Editing a nanobody against muconolactone Delta-isomerase

The target is muconolactone Delta-isomerase: MLFMVKIVVRLPGDWPKEKLEQINKSETARSMQFVKEGKLKRIFRIVGQRANFSIWEVNSPEELHATLTSLPLHPYMDVSVFPIMKHTTTEAWEAAHGAMPPFQ

The starting nanobody, numbered sequentially along its chain, is: QVQLVESGGALVQPGGSLRLSCAASGFTSSIYEMRWYRQAPGKEREWVAGIWVIGSVTWYEDSVEGRFTISRDDARNTVYLQMNSLKPEDTAVYYCAANTLYGGKPSNLYWGQGTQVTVSS

Co-folded model of the target and the binder:
Amino acid sequence: MLFMVKIVVRLPGDWPKEKLEQINKSETARSMQFVKEGKLKRIFRIVGQRANFSIWEVNSPEELHATLTSLPLHPYMDVSVFPIMKHTTTEAWEAAHGAMPPFQ
Amino acid sequence: QVQLVESGGALVQPGGSLRLSCAASGFTSSIYEMRWYRQAPGKEREWVAGIWVIGSVTWYEDSVEGRFTISRDDARNTVYLQMNSLKPEDTAVYYCAANTLYGGKPSNLYWGQGTQVTVSS
């Protein structure tokens, strides 16, 4: 199942830089592991914000929930989840041309 | 009732070691983060170290890194601060703090009563 997820991170203003550095390392390592597992397909910085859009492929909404709530910063995240599927334009392109063009 | 109880503060010589404990009780939700703070006479309370329960992520204030180690015992709902190579400037009241998740969001901090650490010849 495919999901588009929007995450906005809002941290307390009084965190020391050492705390921020360690939690950011942990979050990046978790995210890289999800890429290796094939769950996190794409992730994009929302320009100018501590926020992202990401595309997830998991077996169920329950798996997505467990995955997102396993992130140490999850309690500081505003999370929006959109179920998505392949668009008819994508199907038509693939039938005519093969894989969609990669992002540059 | 939510309670954090520190113990282990003592008078030690420079270069000595102490282990502080903070026992948590009365929490109805899982603890999300536990922290150690300290306050020296005439100074503001400052961060020392912290641990996020999820992923066991730790951090230390620069002046204690390499000398102090935070750890936790989930079975006893207790956090420790192992303090090695103690210096006179480590003299302070050490406070434990913790929060939980309330409605999926971090609560305000709960505070312990403090334990006195004195490093002196």

None of these binders has been made or tested, so every structure and outcome is computed rather than measured.

The first design changes binder lysine 105 to leucine in CDR3, and the binder ends up with worse predicted binding than its parent, the starting nanobody. Lys105 only grazes target Pro75, Met77 and Asp78, yet the leucine version cannot be placed reliably. This edge of the site may prefer a polar side chain.

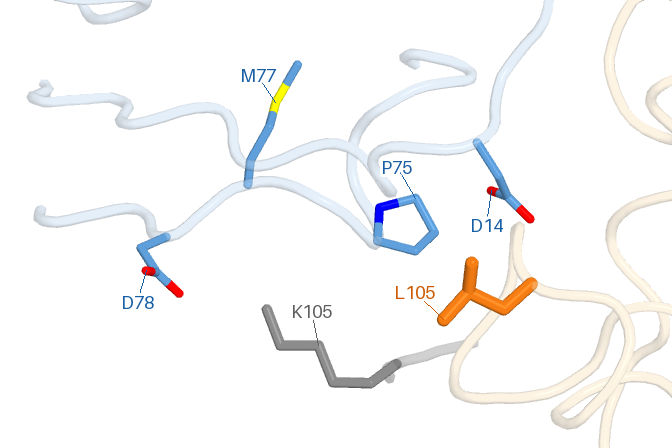
Binder lysine 105 (old, gray) to leucine (new, orange), overlaid on the parent's pose, with target Asp14, Pro75, Met77 and Asp78 in blue. Throughout, dashed lines are the polar contacts of just the one model drawn; only those that persist from model to model count as bonds in the text.

Next come arginine 35 to aspartate and proline 106 to isoleucine: predicted binding deteriorates versus the parent. Binder Arg35 sits near the like charge of target Lys19, while binder Pro106 rests against target Pro75 and Tyr76. Any relief of charge repulsion might be outweighed by losing the proline, but no dependable pose emerges, and the two effects cannot be separated.

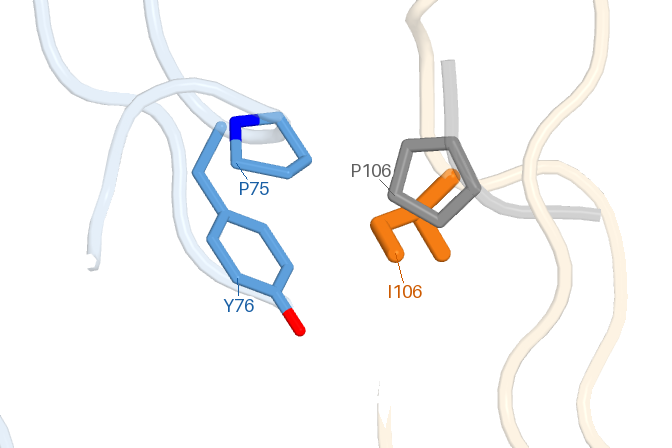
Binder proline 106 to isoleucine, beside target Pro75 and Tyr76.

With tryptophan 52 to tyrosine introduced in CDR2, computed affinity falls. The parent's indole lies against target Trp15, Lys19 and Ile23, whereas the variant's placement is uncertain. A ring tipped with a hydroxyl may suit this largely nonpolar patch poorly.

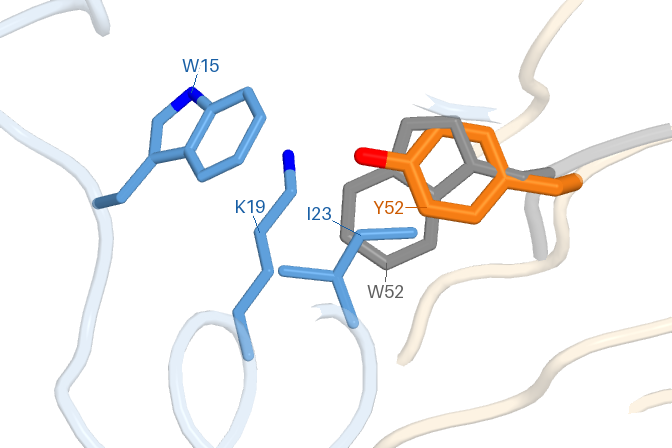
Binder tryptophan 52 to tyrosine on the parent's pose, with target Trp15, Lys19 and Ile23.

On changing proline 106 to methionine, predicted binding goes down. The binder's proline ring fits against target Pro75 and Tyr76, and no clear arrangement is found with methionine. Methionine is hydrophobic but flexible, which suggests that shape or backbone rigidity matters here.

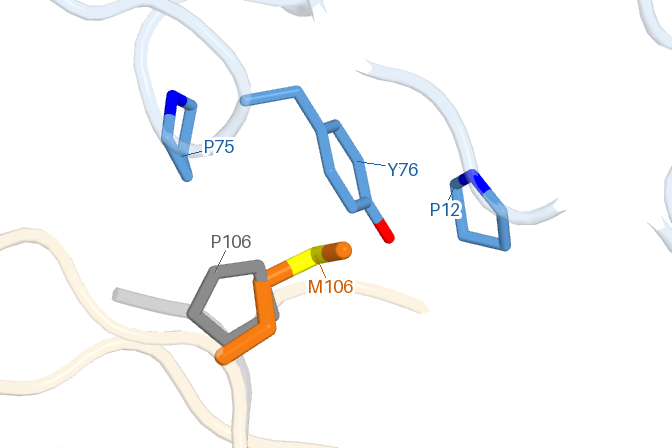
Binder proline 106 to methionine on the parent's pose, with target Pro12, Pro75 and Tyr76.

The lysine 105 to phenylalanine edit is predicted to hurt. Lysine's light touch on target Pro75, Met77 and Asp78 gives way to an unresolved pose. Both phenylalanine and leucine remove a positive charge near the target's aspartate, a possible shared cause.

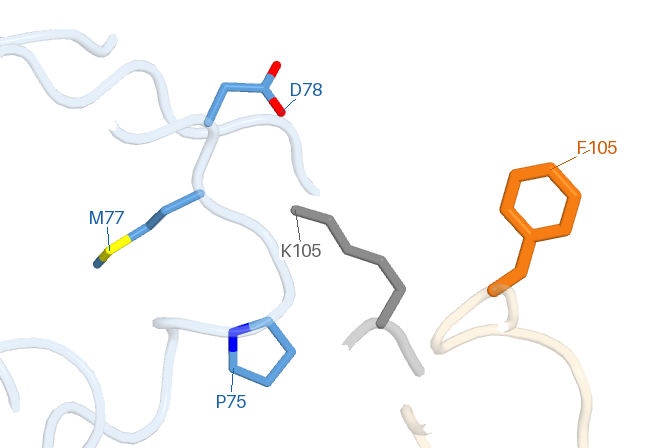
Binder lysine 105 to phenylalanine on the parent's pose, with target Pro75, Met77 and Asp78.

The design combining valine 57 to isoleucine and tryptophan 59 to glutamine is expected to bind less tightly than the parent. In CDR2, Val57 meets the target helix at Gln22, Ile23 and Ser26, and binder Trp59 covers target Lys19. Losing that broad ring could be costly, but the variant lacks a trustworthy pose and does not isolate either edit.

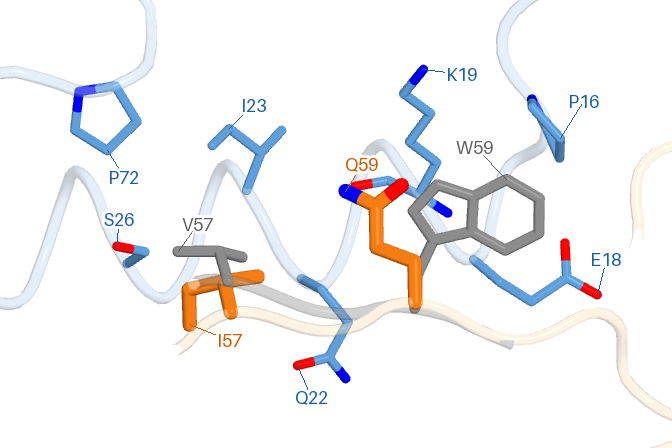
Binder valine 57 to isoleucine and tryptophan 59 to glutamine on the parent's pose, with target Lys19, Gln22, Ile23 and Ser26.

As for tryptophan 52 to isoleucine, the binder ends up with better predicted binding, and this design becomes the parent. Isoleucine keeps the contact with target Ile23 and gives up Trp15 and Lys19. Meanwhile binder Ile54 gains target Ser70, and binder Val57 gains target Pro72. A compact, branched side chain may let CDR2 settle closer than either aromatic ring allows.

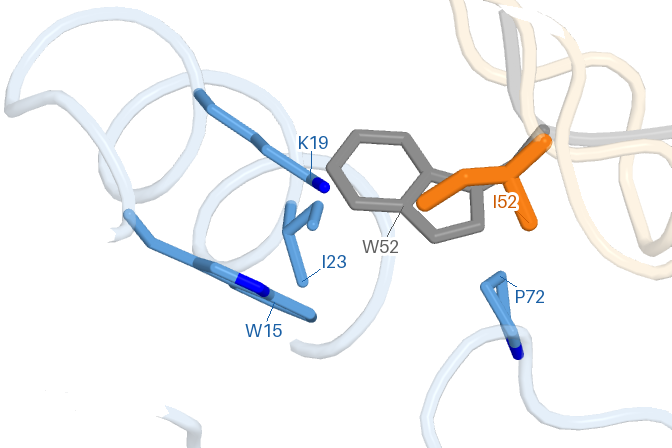
Binder tryptophan 52 to isoleucine, with target Trp15, Lys19, Ile23 and Pro72.

Asparagine 99 to glutamine follows, in CDR3: modelled binding improves over the parent, and the edit is carried forward. Both amides merely brush target Tyr76, so the local contacts do not explain the gain. Elsewhere, binder framework residue Trp47 now reaches target Asp14, perhaps reflecting a small shift in seating.

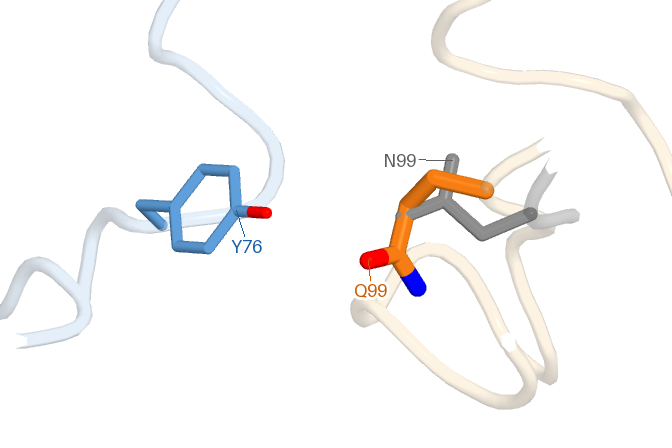
Binder asparagine 99 to glutamine, beside target Tyr76.

With proline 106 to glycine introduced, predicted affinity falls sharply, and no reliable pose remains. Glycine removes the ring that lay against target Pro75 and Tyr76, and it loosens the backbone. As with the larger replacements, the likely lesson is that CDR3 depends on proline's constrained shape.

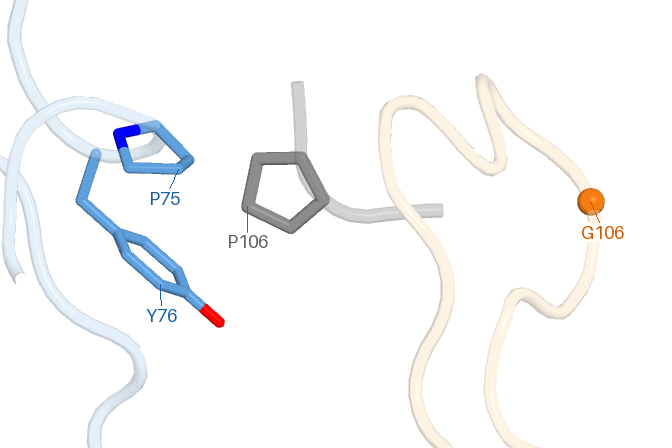
Binder proline 106 to glycine on the parent's pose, with target Pro75 and Tyr76.

On changing isoleucine 54 to valine in CDR2, computed binding stays about the same, and the parent is retained. Isoleucine touches target Ser70, Leu71, Pro72 and Pro75, while the shorter valine keeps only Ser70 and Pro72. The extra reach appears to add little.

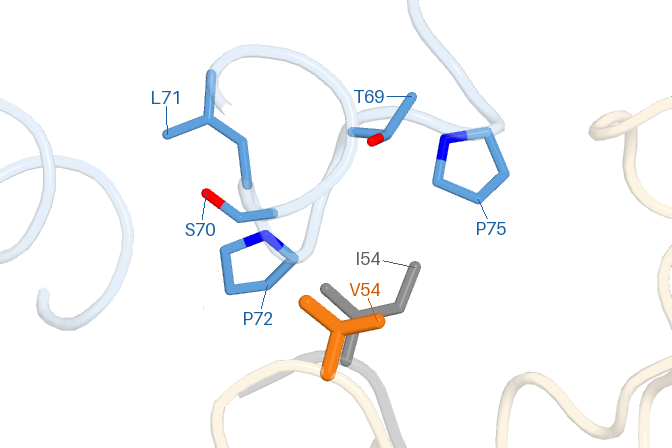
Binder isoleucine 54 to valine, with target Ser70, Leu71, Pro72 and Pro75.

Pairing isoleucine 52 to methionine with leucine 101 to isoleucine seems to hurt predicted binding badly. Binder Met52 keeps target Ile23 and adds Pro72, and binder position 101 still meets target Pro75. Around them, binder Trp47 trades target Asp14 for Glu18 and binder Val57 gains target Ile23, but binder Ile54 and Trp59 lose target Pro75 and Pro16, respectively. Either edit could drive this rearrangement, and the new contacts evidently do not compensate.

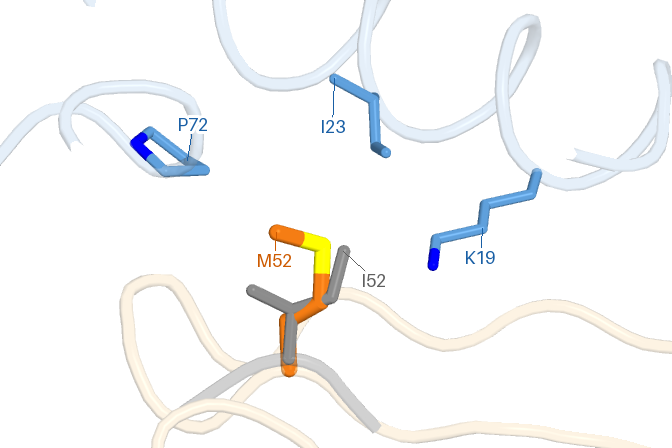
Binder isoleucine 52 to methionine, with target Lys19, Ile23 and Pro72.

The design with tyrosine 32 to phenylalanine and isoleucine 54 to valine is predicted to bind far less tightly than the parent. In CDR1, phenylalanine still lies against target Pro75 and Tyr76 but cannot make tyrosine's hydrogen bond to the backbone of target Pro72. Binder Val54 again sheds target Leu71 and Pro75, and binder Trp47 loses target Asp14. Since the valine edit alone is about neutral, the missing hydroxyl is the likeliest cause.

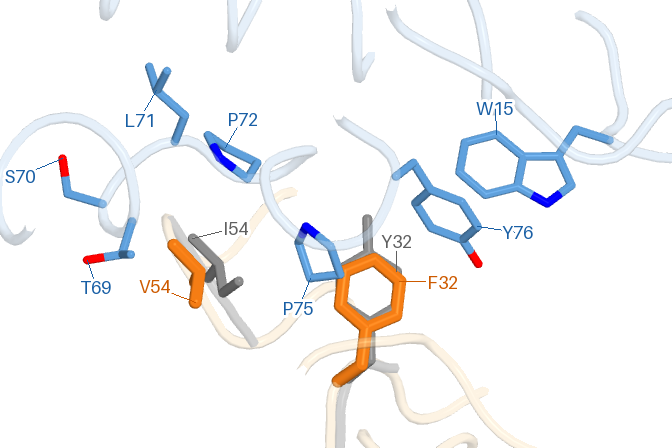
Binder tyrosine 32 to phenylalanine and isoleucine 54 to valine, with target Ser70, Pro72, Pro75 and Tyr76.

As for isoleucine 54 to leucine with glycine 104 to threonine, the binder ends up with much worse modelled binding and no settled placement. Leucine moves the branch point of a side chain fitted against target Ser70, Leu71, Pro72 and Pro75. Threonine adds bulk in CDR3 where glycine just skims target Pro75. Either could spoil the fit.

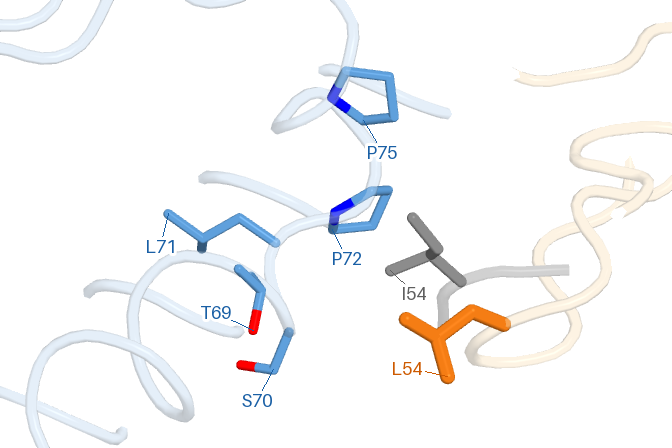
Binder isoleucine 54 to leucine on the parent's pose, with target Ser70, Leu71, Pro72 and Pro75.

Next is glutamate 33 to arginine in CDR1: predicted binding deteriorates severely versus the parent. Glutamate forms a salt bridge with target Lys19, and the arginine variant yields no convincing pose. The reversal probably replaces attraction with repulsion, especially with binder Arg35 already close to that lysine.

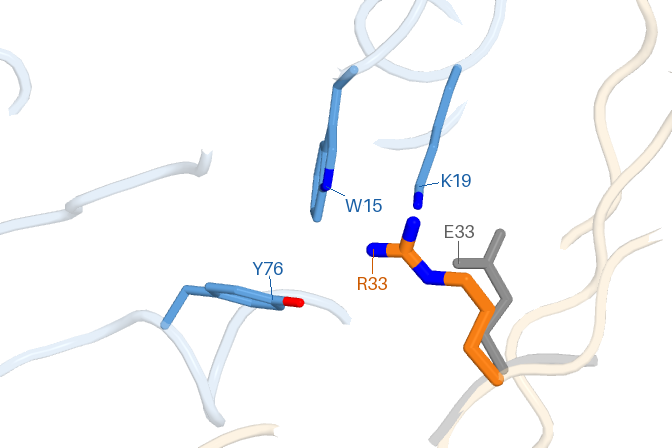
Binder glutamate 33 to arginine on the parent's pose, with target Trp15, Lys19 and Tyr76.

With valine 57 to isoleucine introduced alone, computed affinity holds steady, and the parent keeps valine. Isoleucine preserves the contacts with target Gln22, Ser26 and Pro72 and adds Ile23, to no clear benefit. This tolerance casts suspicion on tryptophan 59 to glutamine in the earlier pair, although that design had a different parent.

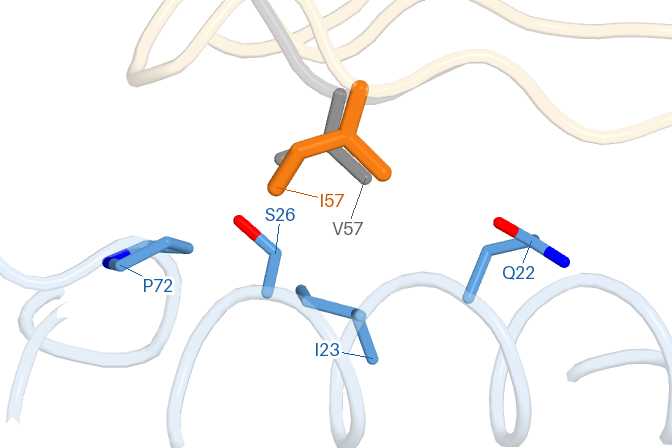
Binder valine 57 to isoleucine, with target Gln22, Ile23, Ser26 and Pro72.

On changing glycine 104 to lysine, predicted binding goes down steeply. Glycine hardly touches target Pro75 and the variant cannot be positioned with confidence, so contacts say little. CDR3 may need a backbone turn that glycine adopts more easily than other residues.

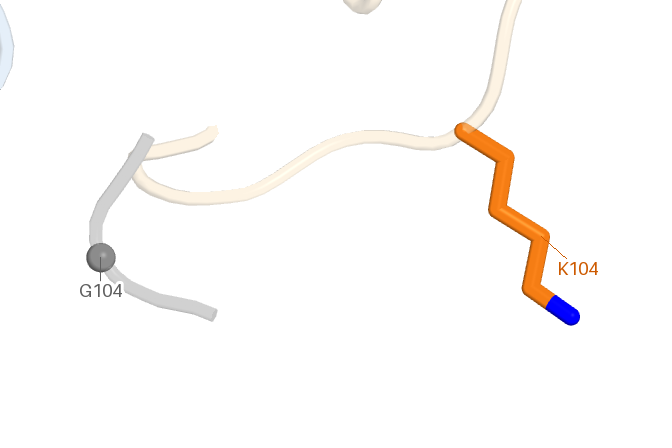
Binder glycine 104 to lysine on the parent's pose, with no target residue near enough to draw.

Combining threonine 58 to isoleucine with leucine 109 to threonine is predicted to help, and both edits pass into the new parent. Position 58 in CDR2 only grazes target Gln22 before and after, and position 109 in CDR3 has no lasting target contact either way. Neighbouring binder Val57 gains target Ile23, so the benefit may be indirect, and it cannot be assigned to one edit.

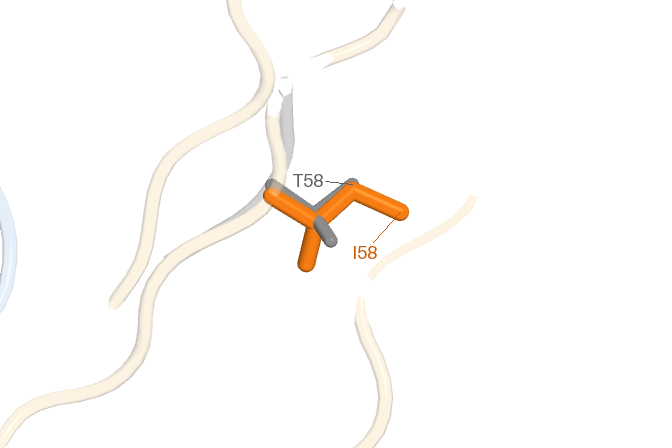
Binder threonine 58 to isoleucine, with no target residue near enough to draw.

The design with tyrosine 32 to arginine and tryptophan 59 to serine is expected to bind far less tightly than the parent, and its pose is undetermined. Binder Tyr32 supplies the hydrogen bond to target Pro72 and lies against Pro75 and Tyr76, while binder Trp59 covers target Pro16, Lys19 and Gln22. Removing both rings plausibly undermines both sides of the site.

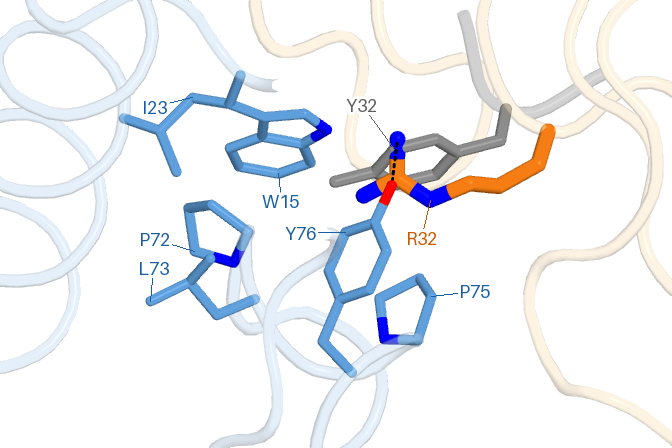
Binder tyrosine 32 to arginine, with target Pro72, Leu73, Pro75 and Tyr76.

The best design overall carries tryptophan 52 to isoleucine, threonine 58 to isoleucine, asparagine 99 to glutamine and leucine 109 to threonine. It is predicted to bind far better than the start, with a confidently modelled interface.

Its sequence is: QVQLVESGGALVQPGGSLRLSCAASGFTSSIYEMRWYRQAPGKEREWVAGIIVIGSVIWYEDSVEGRFTISRDDARNTVYLQMNSLKPEDTAVYYCAAQTLYGGKPSNTYWGQGTQVTVSS

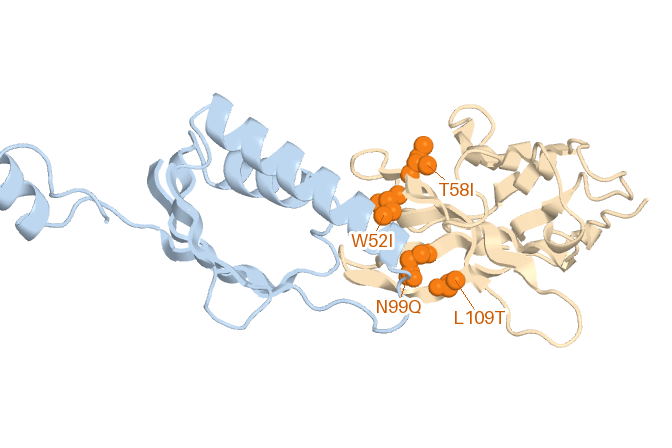
The final complex, with the target pale blue, the binder pale orange and side chains that differ from the start as orange spheres.

Against the target's Pro72 to Tyr76 loop, the predictions favor a binder with tyrosine at 32, for both its ring and its hydroxyl, and a rigid proline at 106. Nearby they favor keeping binder Gly104 and Lys105, the latter hydrogen bonding to the backbone of target Met77 in the final model. Binder Leu101 also rests on this loop, though no design tests it alone.

Around target Lys19 to Ile23 and the adjoining Ser70 and Pro72, they favor an acidic binder Glu33, a compact Ile52, isoleucine or valine at 54 and 57, and probably the broad ring of Trp59. In the framework, binder Trp47 hydrogen bonds to the backbone of target Asp14, and binder Asp62 forms a salt bridge with target Lys17, though neither is varied. Binder Gln99 and the pairing of Ile58 with Thr109 are favored despite little direct contact.

The predictions disfavor a positive charge at binder position 33, aromatic rings at 52, hydrophobic replacements at 105, lysine at 104, and the loss of Pro106 or the Tyr32 hydroxyl. Fit, loop shape and well-placed polar groups appear to matter more to this target than added contact alone.